Designing a minibinder against a DUF6970 domain-containing protein from Bacteroidota

Target sequence: MKNSIKMIVGIFLFSLTAMSCTELELEKDVPNCIKQKIRKIQREDVQNPPASVWEWKDGNKTYYYITSDCCDQFNYLYDDNCNEICAPDGGFTGTGDGNCPDFNAQIEKTLVWKDDRN

Starting binder sequence: QPIKPSRLIILDKNGNILTVLPVEKKGDAYEVPIEDNVTLILKFVDGQYELFVRYKKKGAETPLPQEQLEVSKDRVVRISSNGARFIFQ

Backbone model:
Amino acid sequence: MKNSIKMIVGIFLFSLTAMSCTELELEKDVPNCIKQKIRKIQREDVQNPPASVWEWKDGNKTYYYITSDCCDQFNYLYDDNCNEICAPDGGFTGTGDGNCPDFNAQIEKTLVWKDDRN
Amino acid sequence: QPIKPSRLIILDKNGNILTVLPVEKKGDAYEVPIEDNVTLILKFVDGQYELFVRYKKKGAETPLPQEQLEVSKDRVVRISSNGARFIFQ
């Protein structure tokens, strides 16, 4: 009495991993030139502290605040065409470049993107 | 005797070395370009160390507050408000 040998045809499962998205995920929509600045930051080594981008809404005027790498660098505001407007803070004195207009005290600041790399 | 620094060591708030830059003596001052538009300037004036920043667009030297400086036997350290250290030695 002898057992029959069963032939089992193995099926290779190709795991089609969706390409790991390094896509830019934003908290809100922004001008394409600001998206390009964020993509540039993502291609470089993670900053110390990690970078962040904020929308500053001062009445009808919209600016984009982008934080700089360590240390004592200016943090710049850009307009919606990515013209560098001024640095409201940073630098060696911490008080910015002195070129900013007087902002409304009720200026609205909302997160656009934060670098979450380790 | 005042120190004669040859380098600037920049540390982040956690003590990690970010960069080491050569310091150049220019007259009575020790200068280090840290960016294209920023130069740090160490002077010893009337028995005290004084640290200045010069932005290229402004051209003038701006003194940094003395409370930001720690002086020891072999180094002068500037401590920024975010905890970074700029060490002349």

Nothing here was measured in a lab: structures and outcomes alike are computed predictions.

Where does the binder variant Glu35Arg/Val53Ala/Ala84Met stand in predicted binding against the reference, meaning the best design so far, here the starting one? Far behind, with no reliable bound structure. In the reference, Glu35 grazes the target's Gln73, Val53 packs against target Phe92, and Ala84 rests on target Cys71. Alanine could leave a gap beside the phenyl ring and methionine could crowd the cysteine, but the three changes cannot be judged separately.

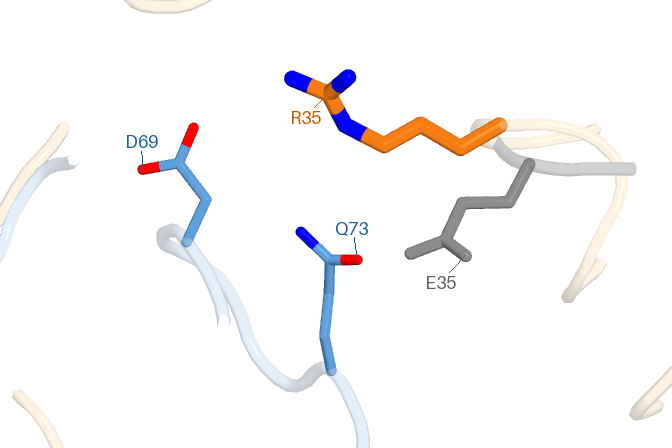
Glu35Arg overlaid on the reference pose near target Asp69 and Gln73, with the old side chain gray, the new one orange and target residues blue. In every panel, a dashed line is a polar contact in that particular model; the text follows the consensus of the predictions, so the two can differ.

Is Leu40Gln/Val53Arg/Ser80Asn worth synthesizing if the goal is tighter binding? No, it is predicted to bind far worse. The binder's Leu40 and Val53, on neighboring strands in the sequence, both lie against target Phe92, while Ser80 only brushes target Asp72. The model cannot settle on a complex, plausibly because an amide and a charge make poor surroundings for a hydrophobic ring.

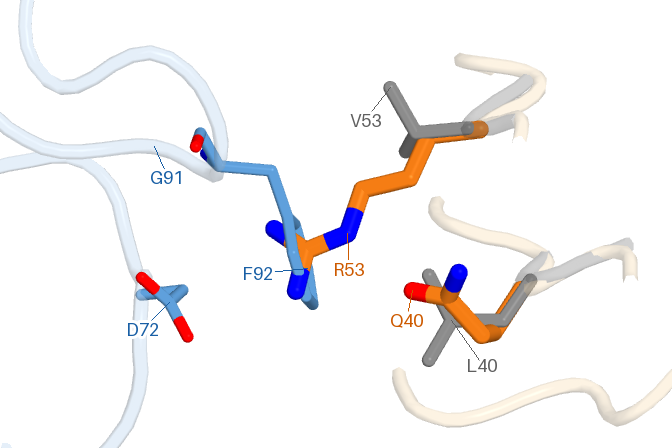
Val53Arg and Leu40Gln overlaid on the reference pose, with target Asp72, Gly91 and Phe92.

Briefly, what does Leu64Asn/Phe86Gly do to predicted binding? It impairs it severely, leaving the binder's placement uncertain. Leu64 reaches target Phe92 from a loop, and Phe86, on the last strand, touches target Cys71, Asp72 and Phe92 at once. A small polar residue and one with no side chain probably remove too much nonpolar surface.

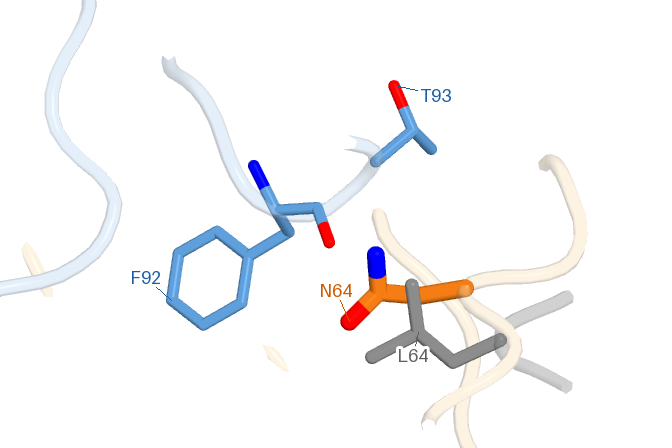
Leu64Asn overlaid on the reference pose, with target Phe92 and Thr93.

Does the model favor or disfavor complex formation with Ile10Gln/Leu64Trp? It strongly disfavors it and finds no trustworthy arrangement. Tryptophan keeps position 64 hydrophobic, but may be too bulky for leucine's place beside target Phe92. Ile10 has no consistent target contact in this reference, though a polar replacement could unsettle the binder's first strand.

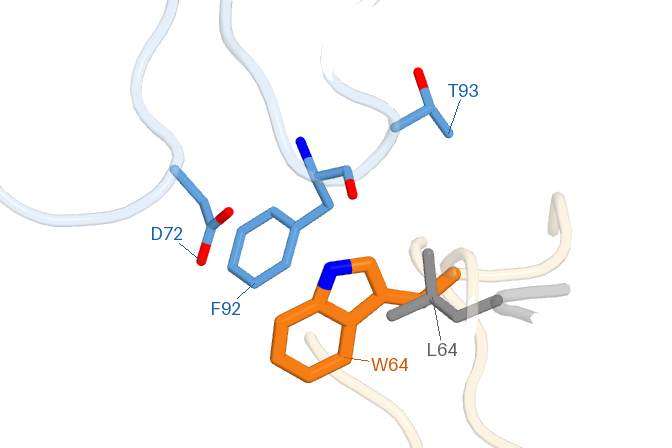
Leu64Trp overlaid on the reference pose, with target Asp72, Phe92 and Thr93.

Does Asp12Glu/Leu40Phe/Val53Ile/Arg78Met improve complementarity at the interface? No, predicted binding worsens greatly, and no dependable complex emerges. The binder's Arg78 forms a salt bridge with target Asp72, hydrogen bonds to the backbone of target Phe92 and packs against that residue. Methionine could imitate only the packing. The larger residues at 40 and 53 may also crowd the ring, whereas Asp12 had merely skimmed target Asn48.

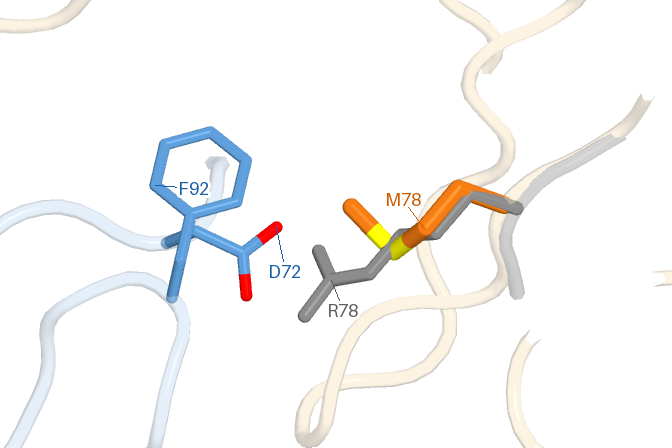
Arg78Met overlaid on the reference pose, with target Asp72 and Phe92.

Where would you place Val53Asp/Leu64Tyr relative to the reference? Far behind in predicted binding, without a credible docked structure. Both original side chains contact target Phe92, and burying a carboxylate or a large phenol there is likely costly. Smaller, larger and charged replacements for Val53 have now all accompanied losses, suggesting a snug nonpolar site, although none came alone.

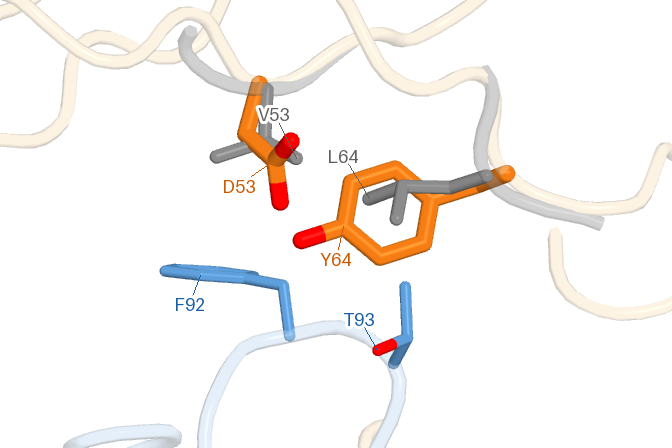
Leu64Tyr and Val53Asp overlaid on the reference pose, with target Phe92 and Thr93.

Would Leu11Glu/Lys13Glu be worth making for a tighter complex? Yes, likely so: predicted binding improves, and this variant becomes the reference. Neither old residue had a lasting target contact, and Glu11 still has none. Glu13, in a loop, now hydrogen bonds to target Asn48, whose amide is a natural partner for a carboxylate. That bond may explain the gain, though both changes also make the binder more negative.

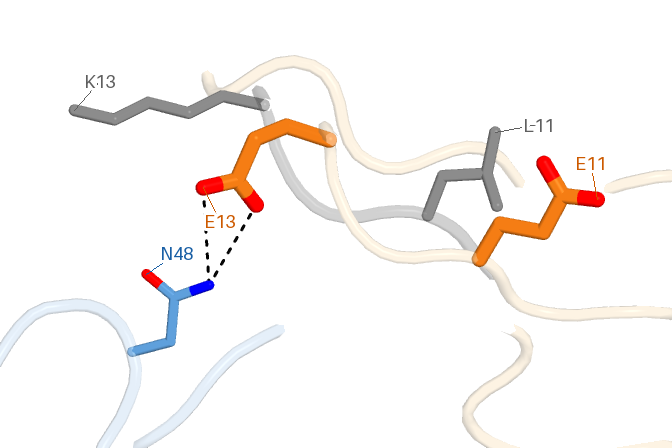
Lys13Glu and Leu11Glu, with target Asn48.

How does Glu13Ala/Leu64Ile/Arg78Phe affect binding? The prediction is a heavy impairment, with no secure placement. Alanine's side chain cannot hydrogen bond to target Asn48, phenylalanine cannot form a salt bridge with target Asp72, and isoleucine reshapes the contact with target Phe92. Any of these could contribute, and we keep the previous design.

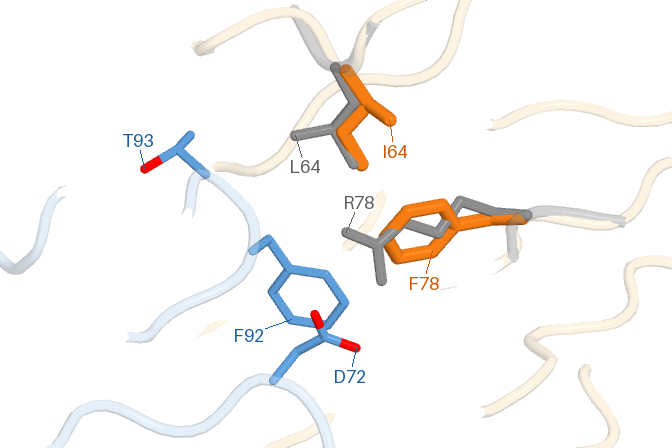
Arg78Phe and Leu64Ile overlaid on the reference pose, with target Asp72, Phe92 and Thr93.

Is the modelled complex favored or disfavored by Glu13Asn/Lys58Glu? Favored, and both changes carry forward. Asn13 keeps the hydrogen bond to target Asn48, so that contact needs no charge. Lys58 bonded to the backbone of target Asp97 in the starting design, but has no stable contact in the current reference, and neither does its replacement. The contacts do not explain this gain.

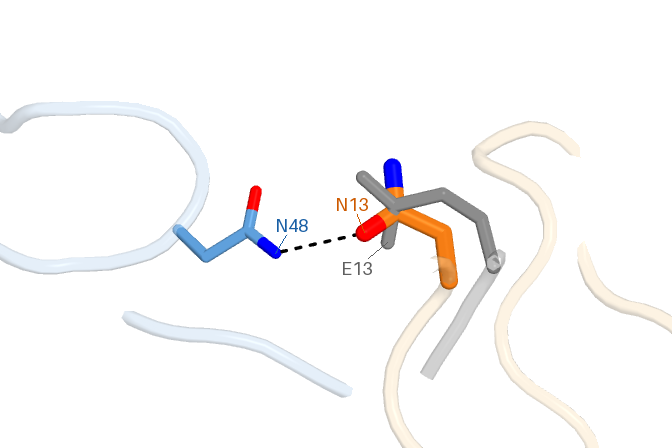
Glu13Asn, with target Asn48.

Does Asn13Ser/Asn82Tyr make the surfaces fit better? No, binding is predicted to be much worse. Ser13 loses the hydrogen bond to target Asn48, perhaps because it is too short. Tyr82, replacing a loop residue with no regular contact, gains packing against target Pro49. A new contact is evidently no guarantee of a better design: it may fail to repay the lost bond, or be a strain itself.

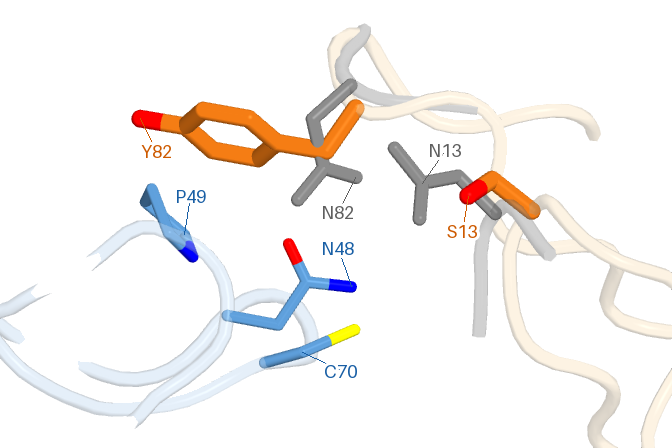
Asn82Tyr and Asn13Ser, with target Asn48, Pro49 and Cys70.

How does Leu18Val/Tyr55Gln/Lys57Ser/Ala84Asp compare with the reference? It is ahead in predicted binding and takes over that role. Gln55 packs against target Phe74 as the tyrosine did, but its hydrogen bond goes to the backbone of target Gly96 instead of Phe92. Val18 still only grazes target Cys70 and Cys71, and position 57 stays out of steady contact. Asp84 keeps the packing on target Cys71 while bringing a like charge near target Asp72, a probable drawback.

Elsewhere, the binder's Ile10 now meets target Cys71, and its Val38 meets target Phe74. A slightly different seating may therefore underlie the gain, which cannot be credited to one change.

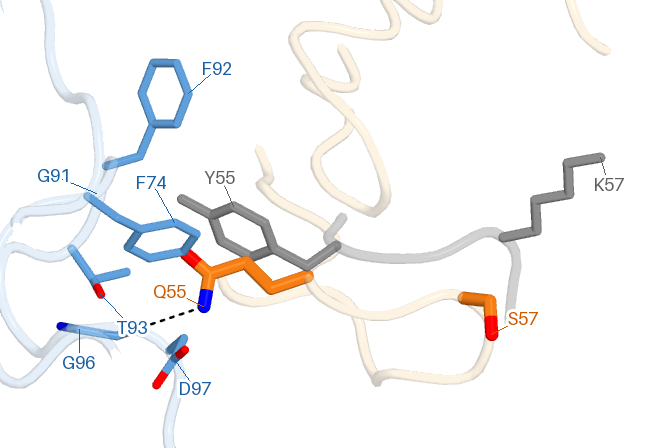
Tyr55Gln and Lys57Ser, with target Phe74, Gly91, Phe92, Thr93, Gly96 and Asp97.

Should someone seeking tighter binding synthesize Glu35Ser/Val38Leu/Ala60Pro? No, it is expected to bind much worse. Ser35 gives up glutamate's faint contacts with target Gln73, Phe74 and Tyr76. Leu38 packs against target Phe74 and Phe92 just as valine did, and position 60 has no steady contact either way. These small differences hardly account for the loss, though proline might distort the binder's loop.

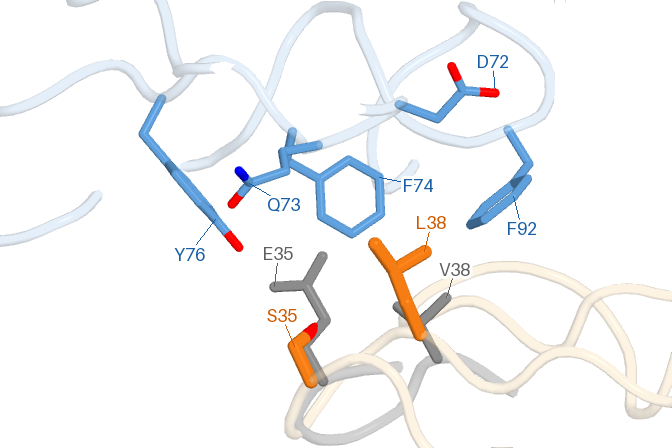
Val38Leu and Glu35Ser, with target Asp72, Gln73, Phe74, Tyr76 and Phe92.

Briefly, what is the predicted effect of Glu11Leu/Glu35Trp/Val38Met on binding? It improves it, giving us a new reference. Where glutamate only skimmed the target, Trp35 packs against target Cys71, Gln73 and Phe92 and hydrogen bonds to the Cys71 backbone. Its indole offers both a broad face and a donor, making it the likeliest contributor, though it is not tested alone.

Met38 retains the contacts with target Phe74 and Phe92, and the restored Leu11, like Glu11, just brushes target Cys71. The binder's Asp84 also no longer sits close to target Asp72, which may ease repulsion.

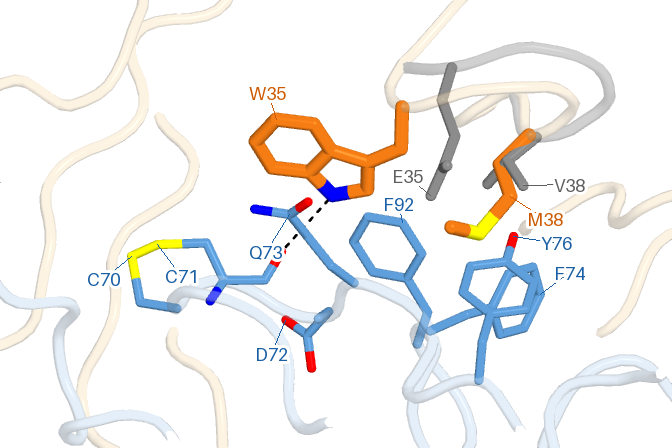
Glu35Trp and Val38Met, with target Cys70, Cys71, Asp72, Gln73, Phe74, Tyr76 and Phe92.

Does Leu11Met/Asp12Asn/Met38Phe/Gln55Ile favor or disfavor complex formation? It is strongly disfavored in the prediction, which yields no convincing structure. Isoleucine's side chain cannot reproduce Gln55's hydrogen bond to the backbone of target Gly96, and a rigid ring at 38 may not fit against target Phe74 and Phe92 as flexible methionine does. Positions 11 and 12 had only marginal contacts, but cannot be ruled out.

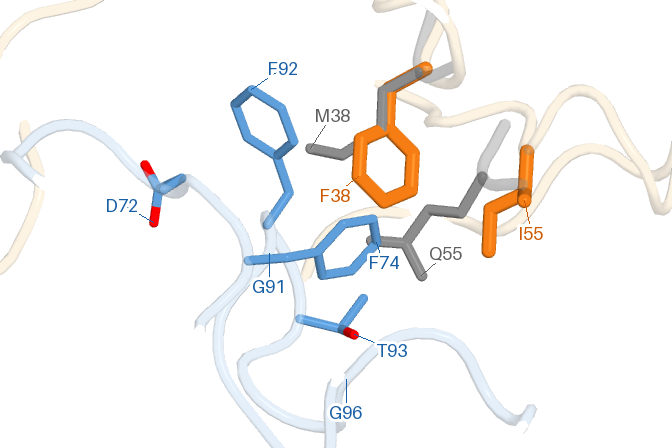
Met38Phe and Gln55Ile overlaid on the reference pose, with target Asp72, Phe74, Gly91, Phe92, Thr93 and Gly96.

Is complementarity improved by Lys56Ile/Leu64Ile? No, predicted binding falls sharply, and the binder's position becomes unreliable. Lys56 lightly touches target Asp97 and Asn99, so its charge may be useful there. Isoleucine at 64 is as hydrophobic as leucine but branches nearer the backbone, so shape may matter against target Phe92. Either change could be responsible.

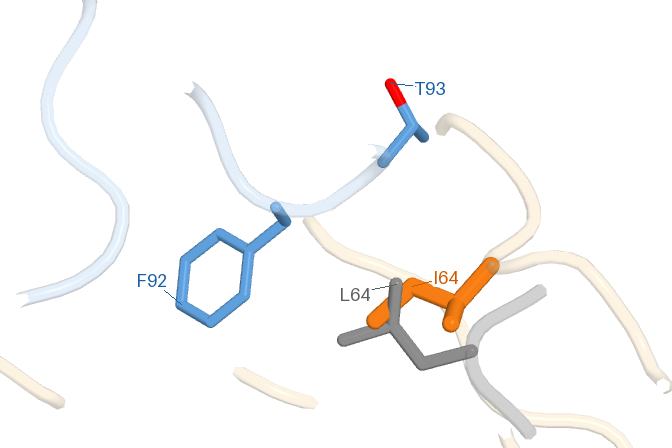
Leu64Ile, with target Phe92 and Thr93.

Where does Ile10Leu/Asp12Asn/Lys56Trp/Ser80Arg stand against the reference? Far behind in predicted binding, with no well-defined complex. Ile10 packs against target Cys71, while the other three make glancing contacts: Asp12 with target Asn48, Cys70 and Cys71, Lys56 with target Asp97 and Asn99, and Ser80 with target Asp72. Tryptophan and arginine may be too large for these margins, but the contacts single out no cause.

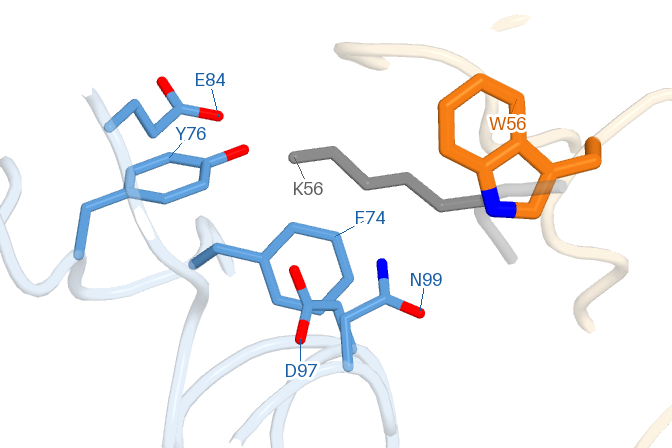
Lys56Trp overlaid on the reference pose, with target Phe74, Tyr76, Glu84, Asp97 and Asn99.

Is Trp35Asn/Leu64Ala/Ser80Ala/Asp84Arg worth making for tighter binding? No, it is predicted to be far weaker, and the model cannot place it with confidence. Asparagine lacks the surface that Trp35 spreads across target Cys71, Gln73 and Phe92, and alanine at 64 likely leaves another gap by Phe92. Ser80 had hardly touched target Asp72. Arginine at 84, where aspartate packed on Cys71, might attract Asp72, but any such benefit does not rescue the combination.

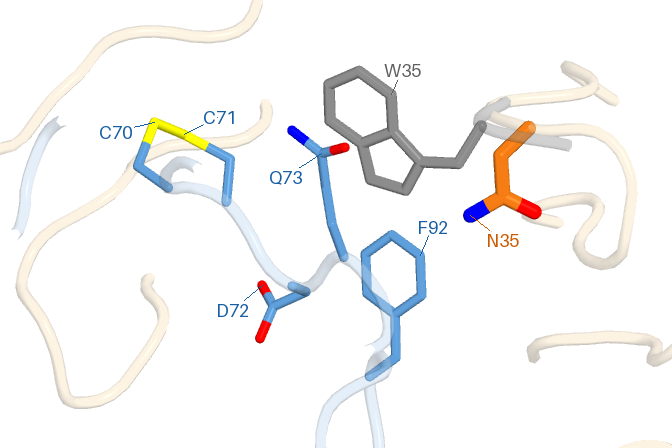
Trp35Asn overlaid on the reference pose, with target Cys70, Cys71, Asp72, Gln73 and Phe92.

The best design overall is thus the one reached with Glu11Leu/Glu35Trp/Val38Met. It has a confidently modelled interface and is predicted to bind far better than the start, from which it differs by Lys13Asn/Leu18Val/Glu35Trp/Val38Met/Tyr55Gln/Lys57Ser/Lys58Glu/Ala84Asp.

Its sequence is: QPIKPSRLIILDNNGNIVTVLPVEKKGDAYEVPIWDNMTLILKFVDGQYELFVRQKSEGAETPLPQEQLEVSKDRVVRISSNGDRFIFQ

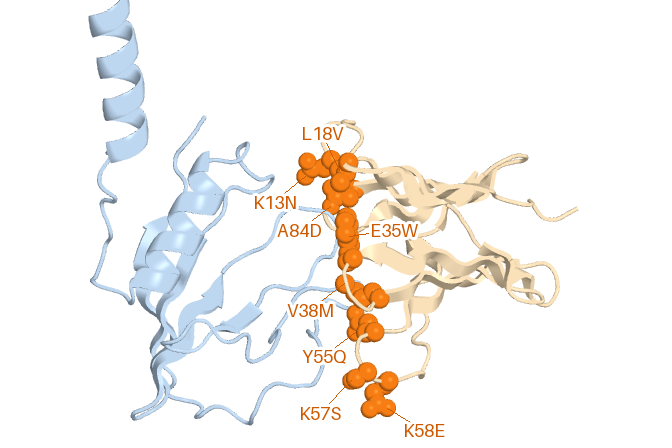
The whole final complex, with the target pale blue, the binder pale orange and side chains that differ from the start as orange spheres.

So what does this target want from a binder? The predictions favor a close-fitting hydrophobic pocket for its loop residue Phe92, built from the binder's Ile34, Trp35, Met38, Leu40, Val53, Leu64 and Phe86. Arg78 adds packing there and supplies a positive charge for target Asp72. Around the pocket, they favor a large aromatic donor at 35 for target Cys71, supported by Ile10, Asp84 and Phe86, and a flexible nonpolar residue at 38 that also meets target Phe74. At the edges they favor polar side chains with enough reach: Asn13 for target Asn48 and Gln55 for the backbone of target Gly96.

The predictions argue against polar residues, gaps or rigid bulk in the pocket, and against giving up the Arg78 salt bridge or the hydrogen bond at 13. Every variant altering Leu40, Val53, Leu64, Arg78 or Phe86 fares far worse, though always with other changes alongside, so these positions are best preserved as a group.